# Fitting an antibody to a Flammeovirga sorting-domain protein

The target is a T9SS type A sorting domain-containing protein from Flammeovirga, and this sequence may be just one domain of it.

Target: MLLKKIKRSKKKNTSQNKWMVYPTLVYDITKIHTPLPTDKFSICIKCINDKIIFESEGCGITDINMSKFDKGIYNIYIHYKGGQYYSRVLKR

The binder is an antibody Fv, made of heavy and light variable domains.

Starting design: VH: QVQLVQSGAEVKKPGASVKVSCKASGYTFTKYGISWVRQAPGQGLEWMGVINASGPPNYAQKLQGRVTMTTDTSTSTAYMELRSLRSDDTAVYYCARLSNVGFEVWGQGTTVTVSS VL: DIQMTQSPSSLSASVGDRVTITCRASEDIQAFTSWYQQKPGKAPKLLIYAADDRATGVPSRFSGSGSGTDFTLTISSLQPEDFATYYCQQLWQGWTFGQGTKLEIK

Here is the predicted structure of the unmutated complex.
Amino acid sequence: MLLKKIKRSKKKNTSQNKWMVYPTLVYDITKIHTPLPTDKFSICIKCINDKIIFESEGCGITDINMSKFDKGIYNIYIHYKGGQYYSRVLKR
Amino acid sequence: QVQLVQSGAEVKKPGASVKVSCKASGYTFTKYGISWVRQAPGQGLEWMGVINASGPPNYAQKLQGRVTMTTDTSTSTAYMELRSLRSDDTAVYYCARLSNVGFEVWGQGTTVTVSS
Amino acid sequence: DIQMTQSPSSLSASVGDRVTITCRASEDIQAFTSWYQQKPGKAPKLLIYAADDRATGVPSRFSGSGSGTDFTLTISSLQPEDFATYYCQQLWQGWTFGQGTKLEIK
């Protein structure tokens, strides 16, 4: 009838086909990961108090240089055709 | 010197509203958010919400619908209004300046007492 | 909602002691944790941000550590002015505080 006795060892699928920001503990560089190398986007980085401190556009996997950002918490907003992606990062 | 100075103590009956002010000085008001935190007698800190001069406020979910946060940039003042007061809203209400490192500068607190 | 659970709720210690207070998040918050000190009748004071960075003017006897779900505040040699209540806070999703740890003189 039903018989799944095997325990789940992994709940996440591969992240390579999704929008991502990594690493989120940032010394210098974080990356915007796009599902396709032709994917275009705009990015807005805000201080935790919602002040915009960085805006740009990109296409494909893109490095974001945060080396001159003050230490602290930042919100990264990515807008692309058909959607949006949000991540919080900590600049160390 | 960066300072946040709050309005004085309030005594209210259940069902009333209270509006607490927080006047900022010593910095460019529009560059930072203001967060509100309350503390019931003998209890811990409870985050209520945050507002900046250029964006909509963000409220703690349990207070959504009862709280309004606003700013007046001409006077560098933030306001928090809590409506439909209950006795368990009795607390000290703090404003705090939100920076990239957290709640770095705090007001002196405003005691609000709700008693029947 | 992310819950922050502090341990212990209170403790007694003597001047000169090493004190450790812990905070556990209900989900992975990476290093998005701050610590505050509060004395009776006073507003809280920021001690530690980003799990392990001291705020300006905070003595070096205060240190923070941890990542993921488990975080620690350590006072290496307790001073008379350190008797207070300590709060952790998550800054990953919202701004939730722990319930506090009251540190009393023994």
């Amino acid at each position: 009838m039903l018989l799944k006795k095997i325990k789940r060892s992994k709940k996440k699928n591969t992240s390579q086909n999704k929008w991502m920001v990594y690493p989120t503990l940032v010394y210098d560089i974080t990356k915007i990961h796009t599902p396709l190398p032709t994917d275009k986007f705009s990015i807005c980085i805000k201080c935790i108090n919602d002040k915009i401190i960085f805006e740009s556009e990109g296409c494909g996997i893109t490095d974001i240089n945060m080396s001159k950002f003050d230490k602290g918490i930042y919100n990264i907003y990515i807008h692309y055709k058909g959607g949006q992606y949000y991540s919080r990062v900590l600049k160390r | 010197q960066v300072q946040l100075v709050q309005s004085g103590a309030e005594v209210k009956k259940p069902g009333a509203s209270v509006k607490v002010s927080c006047k900022a000085s010593g910095y460019t008001f529009t560059k930072y958010g203001i967060s509100w935190v309350r503390q019931a007698p003998g209890q811990g800190l409870e985050w209520m919400g945050v507002i900046n001069a250029s964006g909509p406020p963000n409220y703690a979910q349990k207070l959504q619908g009862r709280v309004t946060m606003t700013t007046d940039t001409s006077t560098s003042t933030a306001y928090m209004e809590l409506r439909s007061l209950r006795s368990d809203d009795t607390a000290v209400y703090y404003c705090a300046r939100l920076s990239n490192v957290g709640f770095e500068v705090w007001g002196q607190g405003t005691t609000v007492t709700v008693s029947s | 909602d992310i819950q922050m659970t502090q341990s212990p709720s209170s403790l007694s210690a003597s001047v000169g002691d090493r004190v450790t207070i812990t905070c556990r998040a209900s989900e992975d918050i990476q290093a998005f944790t701050s610590w505050y000190q509060q004395k009776p009748g006073k507003a809280p004071k920021l001690l530690i941000y980003a799990a392990d960075d001291r705020a300006t003017g905070v003595p070096s006897r205060f240190s923070g550590s941890g990542s993921g779900t488990d975080f620690t505040l350590t006072i290496s040699s307790l001073q008379p002015e350190d008797f207070a209540t300590y709060y952790c806070q998550q800054l990953w999703q919202g701004w939730t505080f722990g319930q506090g740890t009251k540190l009393e003189i023994k």

All structures and binding outcomes here are computational estimates, and none has been measured. Numbering runs sequentially along each chain, without a standard antibody scheme. Binder residues are marked heavy or light.

At the start, the heavy chain meets a target loop at I48 and N49, with heavy N100 reaching on to target G72 and I73. The light chain covers the target strand from R88 to L90, along with T24, L25 and R92.

## Round 1: heavy K31→D, light A50→W, light W95→Y

Heavy K31 in CDR-H1 hydrogen-bonds through its backbone to target N49. Light A50 in CDR-L2 rests on target L90, and light W95 in CDR-L3 on I48.

Together, the substitutions are predicted to stabilize the complex, making this the best design so far. Heavy D31 keeps the backbone bond and adds a salt bridge to target K51. Light W50 spreads across target K71, G72, L90 and R92, while light Y95 hydrogen-bonds to R88. Better charge pairing and more buried surface could both help, but the pose also shifts, and no single substitution can take the credit.

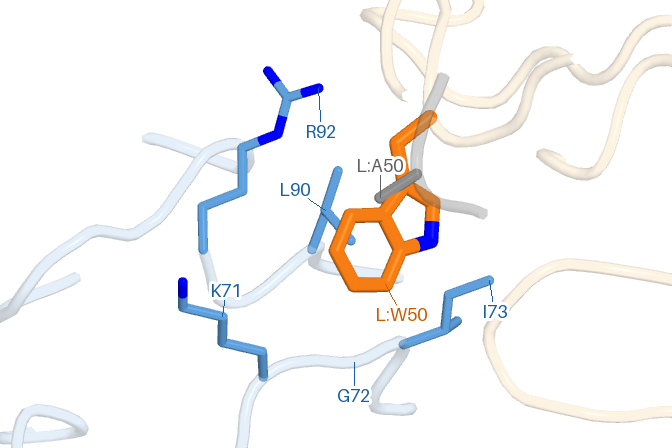
Light A50→W beside target K71, G72, L90 and R92, with the old side chain gray, the new one orange and target residues blue. Only one of the repeated predictions is pictured each time, with dashes for its possible hydrogen bonds; the text counts only contacts that most of the models share.

## Round 2: heavy L98→M, light Y95→F

Heavy L98 in CDR-H3 lies against target I48, and light Y95 holds its hydrogen bond to R88.

The pair is predicted to destabilize the complex severely, and no reliable binding arrangement emerges. Phenylalanine lacks tyrosine's hydroxyl, and methionine is more flexible than leucine. Either difference might be responsible.

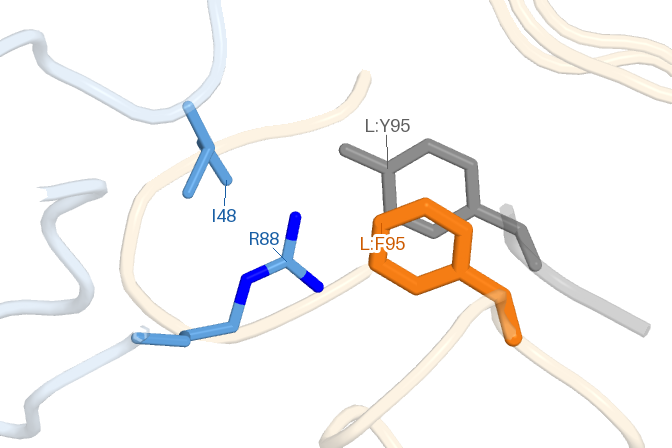
Light Y95→F near target I48 and R88.

## Round 3: heavy S99→W

Heavy S99, in CDR-H3, only grazes target I48.

Tryptophan here is predicted to stabilize the complex and is carried forward. Its ring lies against target I48 and N49, probably burying surface that serine left open. That appears to outweigh a lost hydrogen bond between heavy S54 and the target N49 backbone.

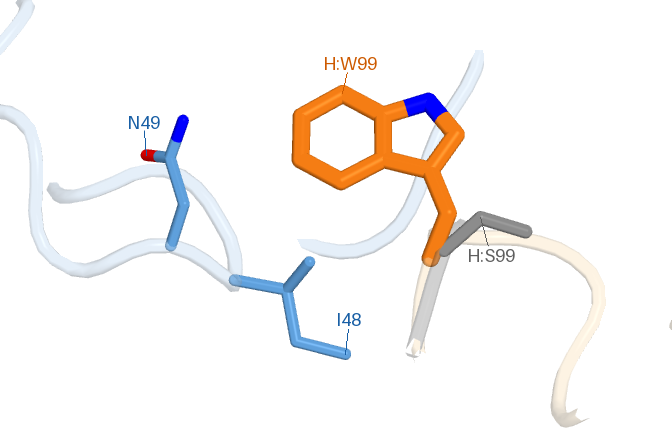
Heavy S99→W beside target I48 and N49.

## Round 4: heavy G55→K, light W92→E

Heavy G55 in CDR-H2 has little contact with target D50. Light W92 in CDR-L3 sits against target T24 and R88.

These substitutions are predicted to destabilize the complex and are dropped. Heavy K55 bonds to the target D50 backbone, and light E92 forms a salt bridge with R8. However, the pose shifts, the tryptophan's packing disappears, and heavy N52 loses its hydrogen bonds to target I48 and D50. The new polar contacts apparently cannot cover those losses.

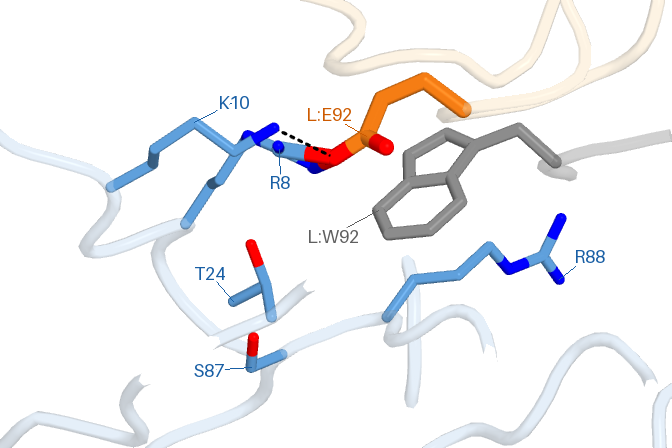
Light W92→E with target R8, T24 and R88.

## Round 5: heavy N100→M, light L91→E, light Y95→D

Heavy N100 in CDR-H3 touches target G72 and hydrogen-bonds to the I73 backbone. In CDR-L3, the light L91 backbone and light Y95 both bond to target R88.

The result is a large predicted destabilization, with no dependable placement of the binder. Acids near an arginine look attractive, but partly burying them may be costly. Methionine also gives up asparagine's hydrogen-bonding amide.

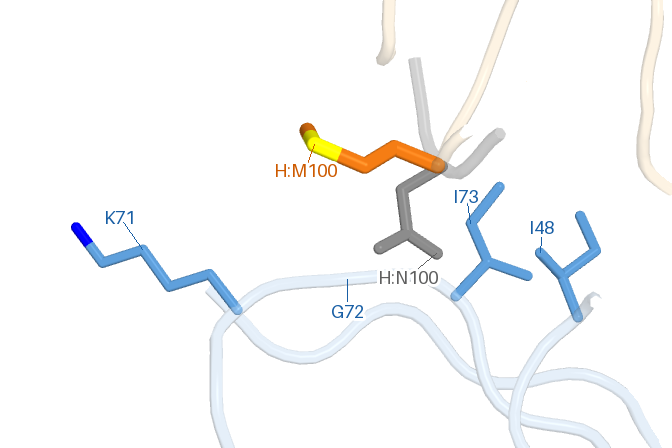
Heavy N100→M near target G72 and I73, with the variant overlaid on the earlier design's pose.

## Round 6: light W50→E, light W92→N

Light W50 covers target K71, G72 and L90, and its backbone bonds to R92. Light W92 leans on target T24 and R88.

Replacing both is predicted to destabilize the complex sharply, leaving the binder's position uncertain. Smaller polar side chains probably cannot supply the broad packing surfaces of these rings, though the individual costs are not separated here.

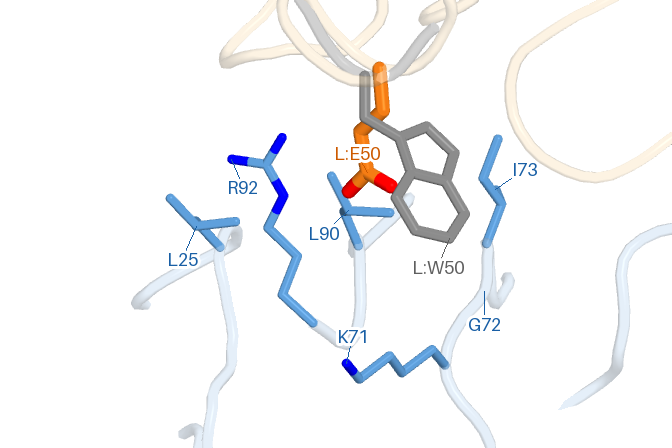
Light W50→E near target K71, G72, L90 and R92, with the variant superimposed on the earlier design's pose.

## Round 7: light W92→Q

This time only light W92, the ring against target T24 and R88, changes.

That one substitution is predicted to destabilize the complex greatly. Glutamine merely brushes target R88, and a new bond from light Q30 to the R88 backbone does not compensate. Every polar replacement tried here has accompanied a setback, suggesting that the site needs a large, flat surface against the arginine.

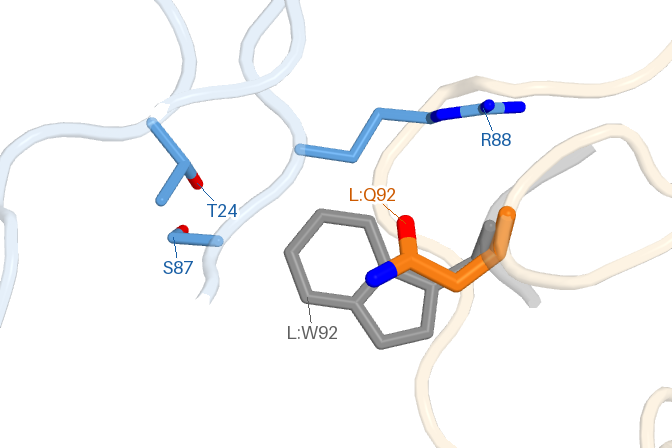
Light W92→Q beside target T24 and R88.

## Round 8: heavy N52→L, heavy G55→Q, light F32→E

Heavy N52 in CDR-H2 nestles against target N49 and D50, hydrogen-bonding to D50 and the I48 backbone. Heavy G55 skims D50. Light F32 in CDR-L1 contacts target I73, R88, V89 and L90.

A steep destabilization is predicted, and the modelled pose is unreliable. Leucine cannot make the side-chain hydrogen bonds, and glutamate would put charge on a largely hydrophobic patch. Losing glycine's flexibility might also matter.

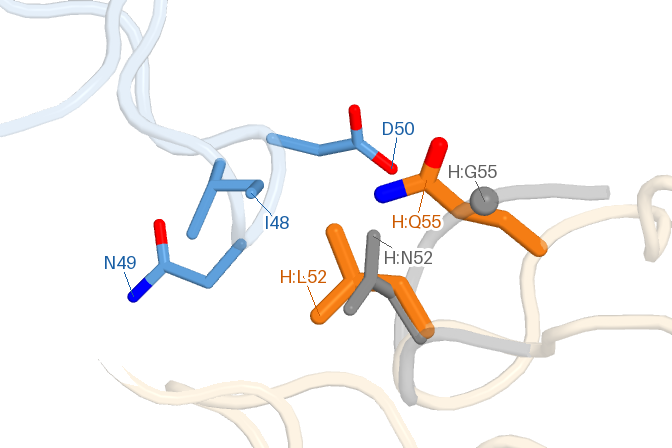
Heavy N52→L and G55→Q near target I48, N49 and D50, with the variant placed on the earlier design's pose.

## Round 9: heavy N52→T, light F32→I

Heavy N52, bonded to target I48 and D50, changes again, as does light F32, on the patch around target I73 and L90.

This combination is predicted to stabilize the complex and becomes the best design so far. Heavy T52 keeps a hydrogen bond to target D50, and heavy S54 now settles against that residue too. Light I32 still contacts target I73, R88 and L90. Unlike round 8, these substitutions preserve each position's polar or hydrophobic character, which may be why they are tolerated. The contacts do not clearly explain the gain.

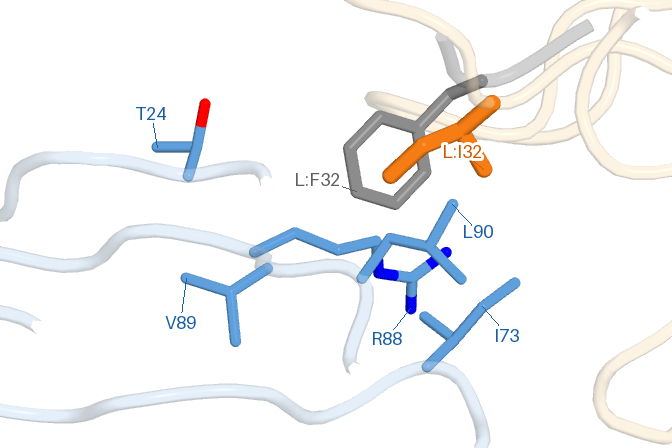
Light F32→I with target I73, R88, V89 and L90.

## Round 10: heavy P56→T, light Q30→N

Heavy P56 in CDR-H2 has no consistent target contact. Light Q30 in CDR-L1 touches and hydrogen-bonds to target T24.

The substitutions are predicted to stabilize the complex, and both are kept. Light N30 bonds to the backbone of target T24 as well as its side chain, so the shorter amide may fit better. Heavy T56 still makes no steady contact, although an effect on loop shape cannot be excluded.

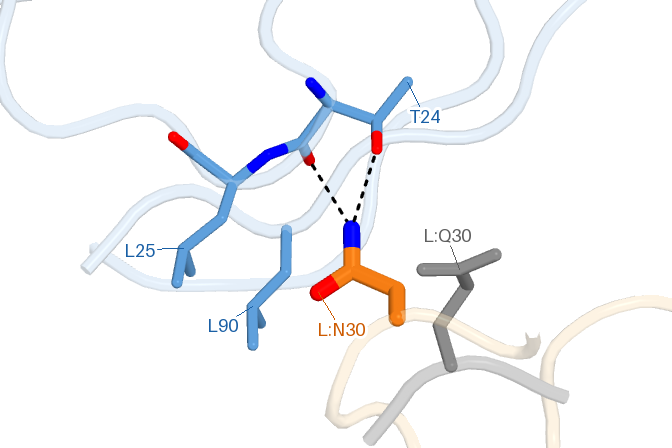
Light Q30→N near target T24 and L25.

## Round 11: light N30→E

Light N30 engages both the side chain and backbone of target T24.

Glutamate is predicted to destabilize the complex, so asparagine stays. Light E30 touches target T24 and retains the side-chain bond but loses the backbone one. Its contacts resemble those of the equally long glutamine, supporting the idea that a shorter reach suits this spot.

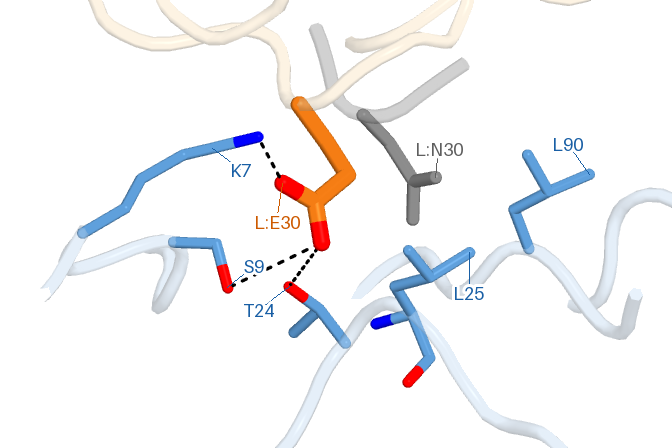
Light N30→E near target T24 and L25.

## Round 12: heavy Y32→Q, heavy N100→W, light N30→M

Heavy Y32 in CDR-H1 lightly touches target N49. Heavy N100 bonds to the target I73 backbone beside G72, and light N30 bonds to T24.

The trio is predicted to destabilize the complex heavily, and no trustworthy pose is found. Bulkier, more hydrophobic residues replace both asparagines, plausibly disrupting their hydrogen bonds. The tyrosine's share is unknown.

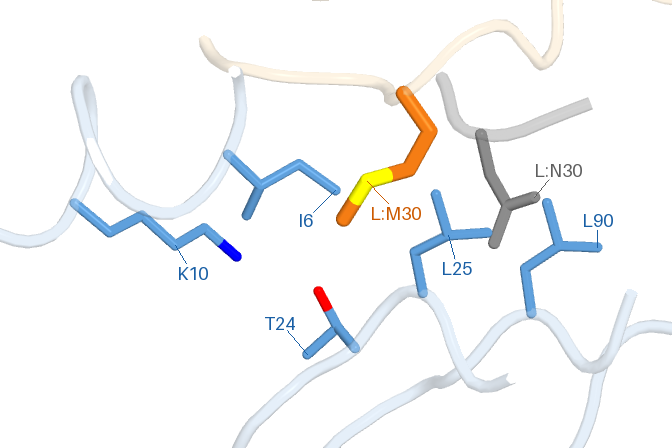
Light N30→M near target T24 and L25.

## Round 13: heavy S54→T, light A31→V, light D52→I

Heavy S54 in CDR-H2 rests against target D50. Light A31 in CDR-L1 grazes target L90 and R92, and light D52 in CDR-L2 forms a salt bridge with R92.

Predicted stability is essentially unchanged, and the substitutions are not kept. Heavy T54 and light V31 make only glancing contacts, while light I32 loses its packing with target R88. Light I52 lies against target R92, perhaps offsetting the missing salt bridge.

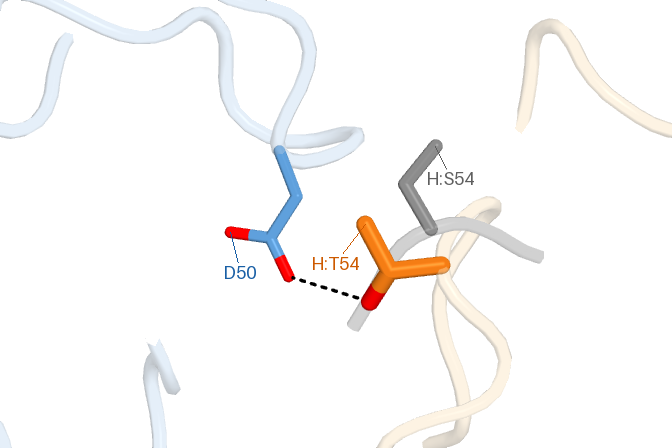
Heavy S54→T near target D50, with the old binder overlaid on the new pose.

## Round 14: heavy S54→N

Heavy S54, next to target D50, now changes alone.

Asparagine is predicted to leave the complex about as stable as before, so serine remains. Heavy N54 bonds to the target N49 backbone and touches D50 and K51, but heavy T52 loses its packing against D50. The gains and losses may cancel.

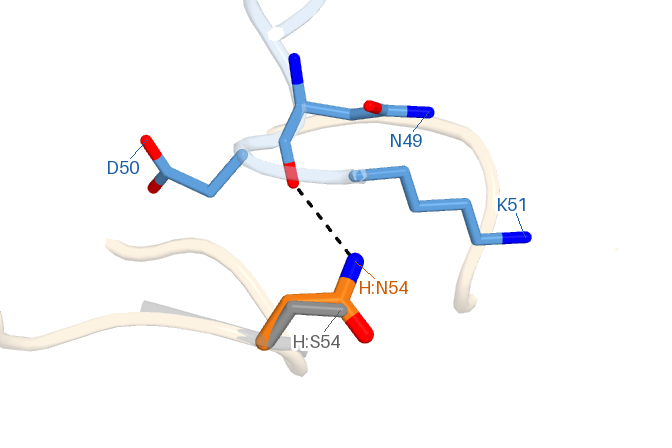
Heavy S54→N beside target N49, D50 and K51.

## Round 15: light D52→F, light Y95→L

Light D52 pairs with target R92. Light Y95 contacts target I48 and hydrogen-bonds to R88.

These changes are predicted to destabilize the complex and are discarded. Light F52 scarcely reaches target R92, and light L95 has no lasting target contact. Since round 13 tolerated losing the salt bridge, the tyrosine is the likelier cause, though this is not tested alone.

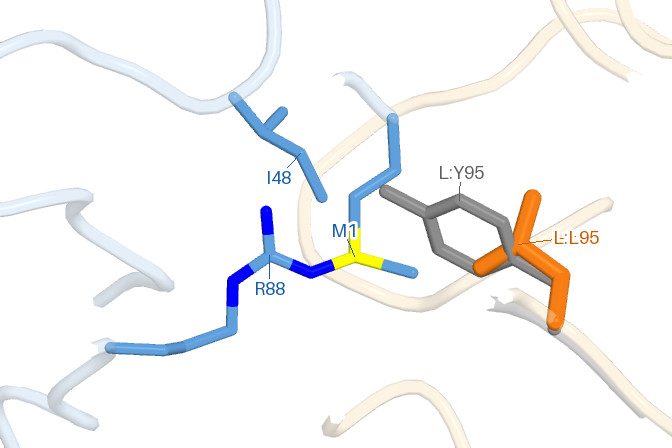
Light Y95→L near target I48 and R88.

## What this target wants

The best design overall comes from round 10. It carries heavy K31→D, N52→T, P56→T and S99→W, plus light Q30→N, F32→I, A50→W and W95→Y. Its interface is modelled with confidence, and its complex is predicted to be far more stable than the starting one.

Final design: VH: QVQLVQSGAEVKKPGASVKVSCKASGYTFTDYGISWVRQAPGQGLEWMGVITASGTPNYAQKLQGRVTMTTDTSTSTAYMELRSLRSDDTAVYYCARLWNVGFEVWGQGTTVTVSS VL: DIQMTQSPSSLSASVGDRVTITCRASEDINAITSWYQQKPGKAPKLLIYWADDRATGVPSRFSGSGSGTDFTLTISSLQPEDFATYYCQQLWQGYTFGQGTKLEIK

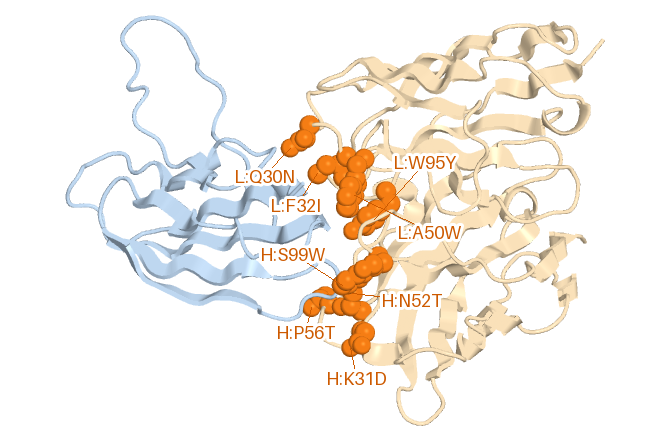
The final complex, with the target pale blue, the binder pale orange and side chains that differ from the start shown as orange spheres.

The predictions favor broad aromatic surfaces: heavy W99 against target I48 and N49, and light W92 against T24 and R88. Both are supported by single substitutions. Grouped substitutions also point to light W50 over target G72 and L90, hydrophobic residues at light 32 and heavy 98, and light Y95 linking target I48 and R88.

Around that packing, the models prefer compact hydrogen-bonding side chains: light N30 for target T24, heavy T52 for D50, and heavy N100 for the I73 backbone. Acids appear to suit the edges, where heavy D31 meets target K51 and light D52 and D53 meet R92. Heavy 54 seems tolerant of small polar residues.

The predictions argue against trading interface rings for polar or charged groups, even near the target's arginines, and against replacing short backbone-bonding side chains with longer or bulkier ones.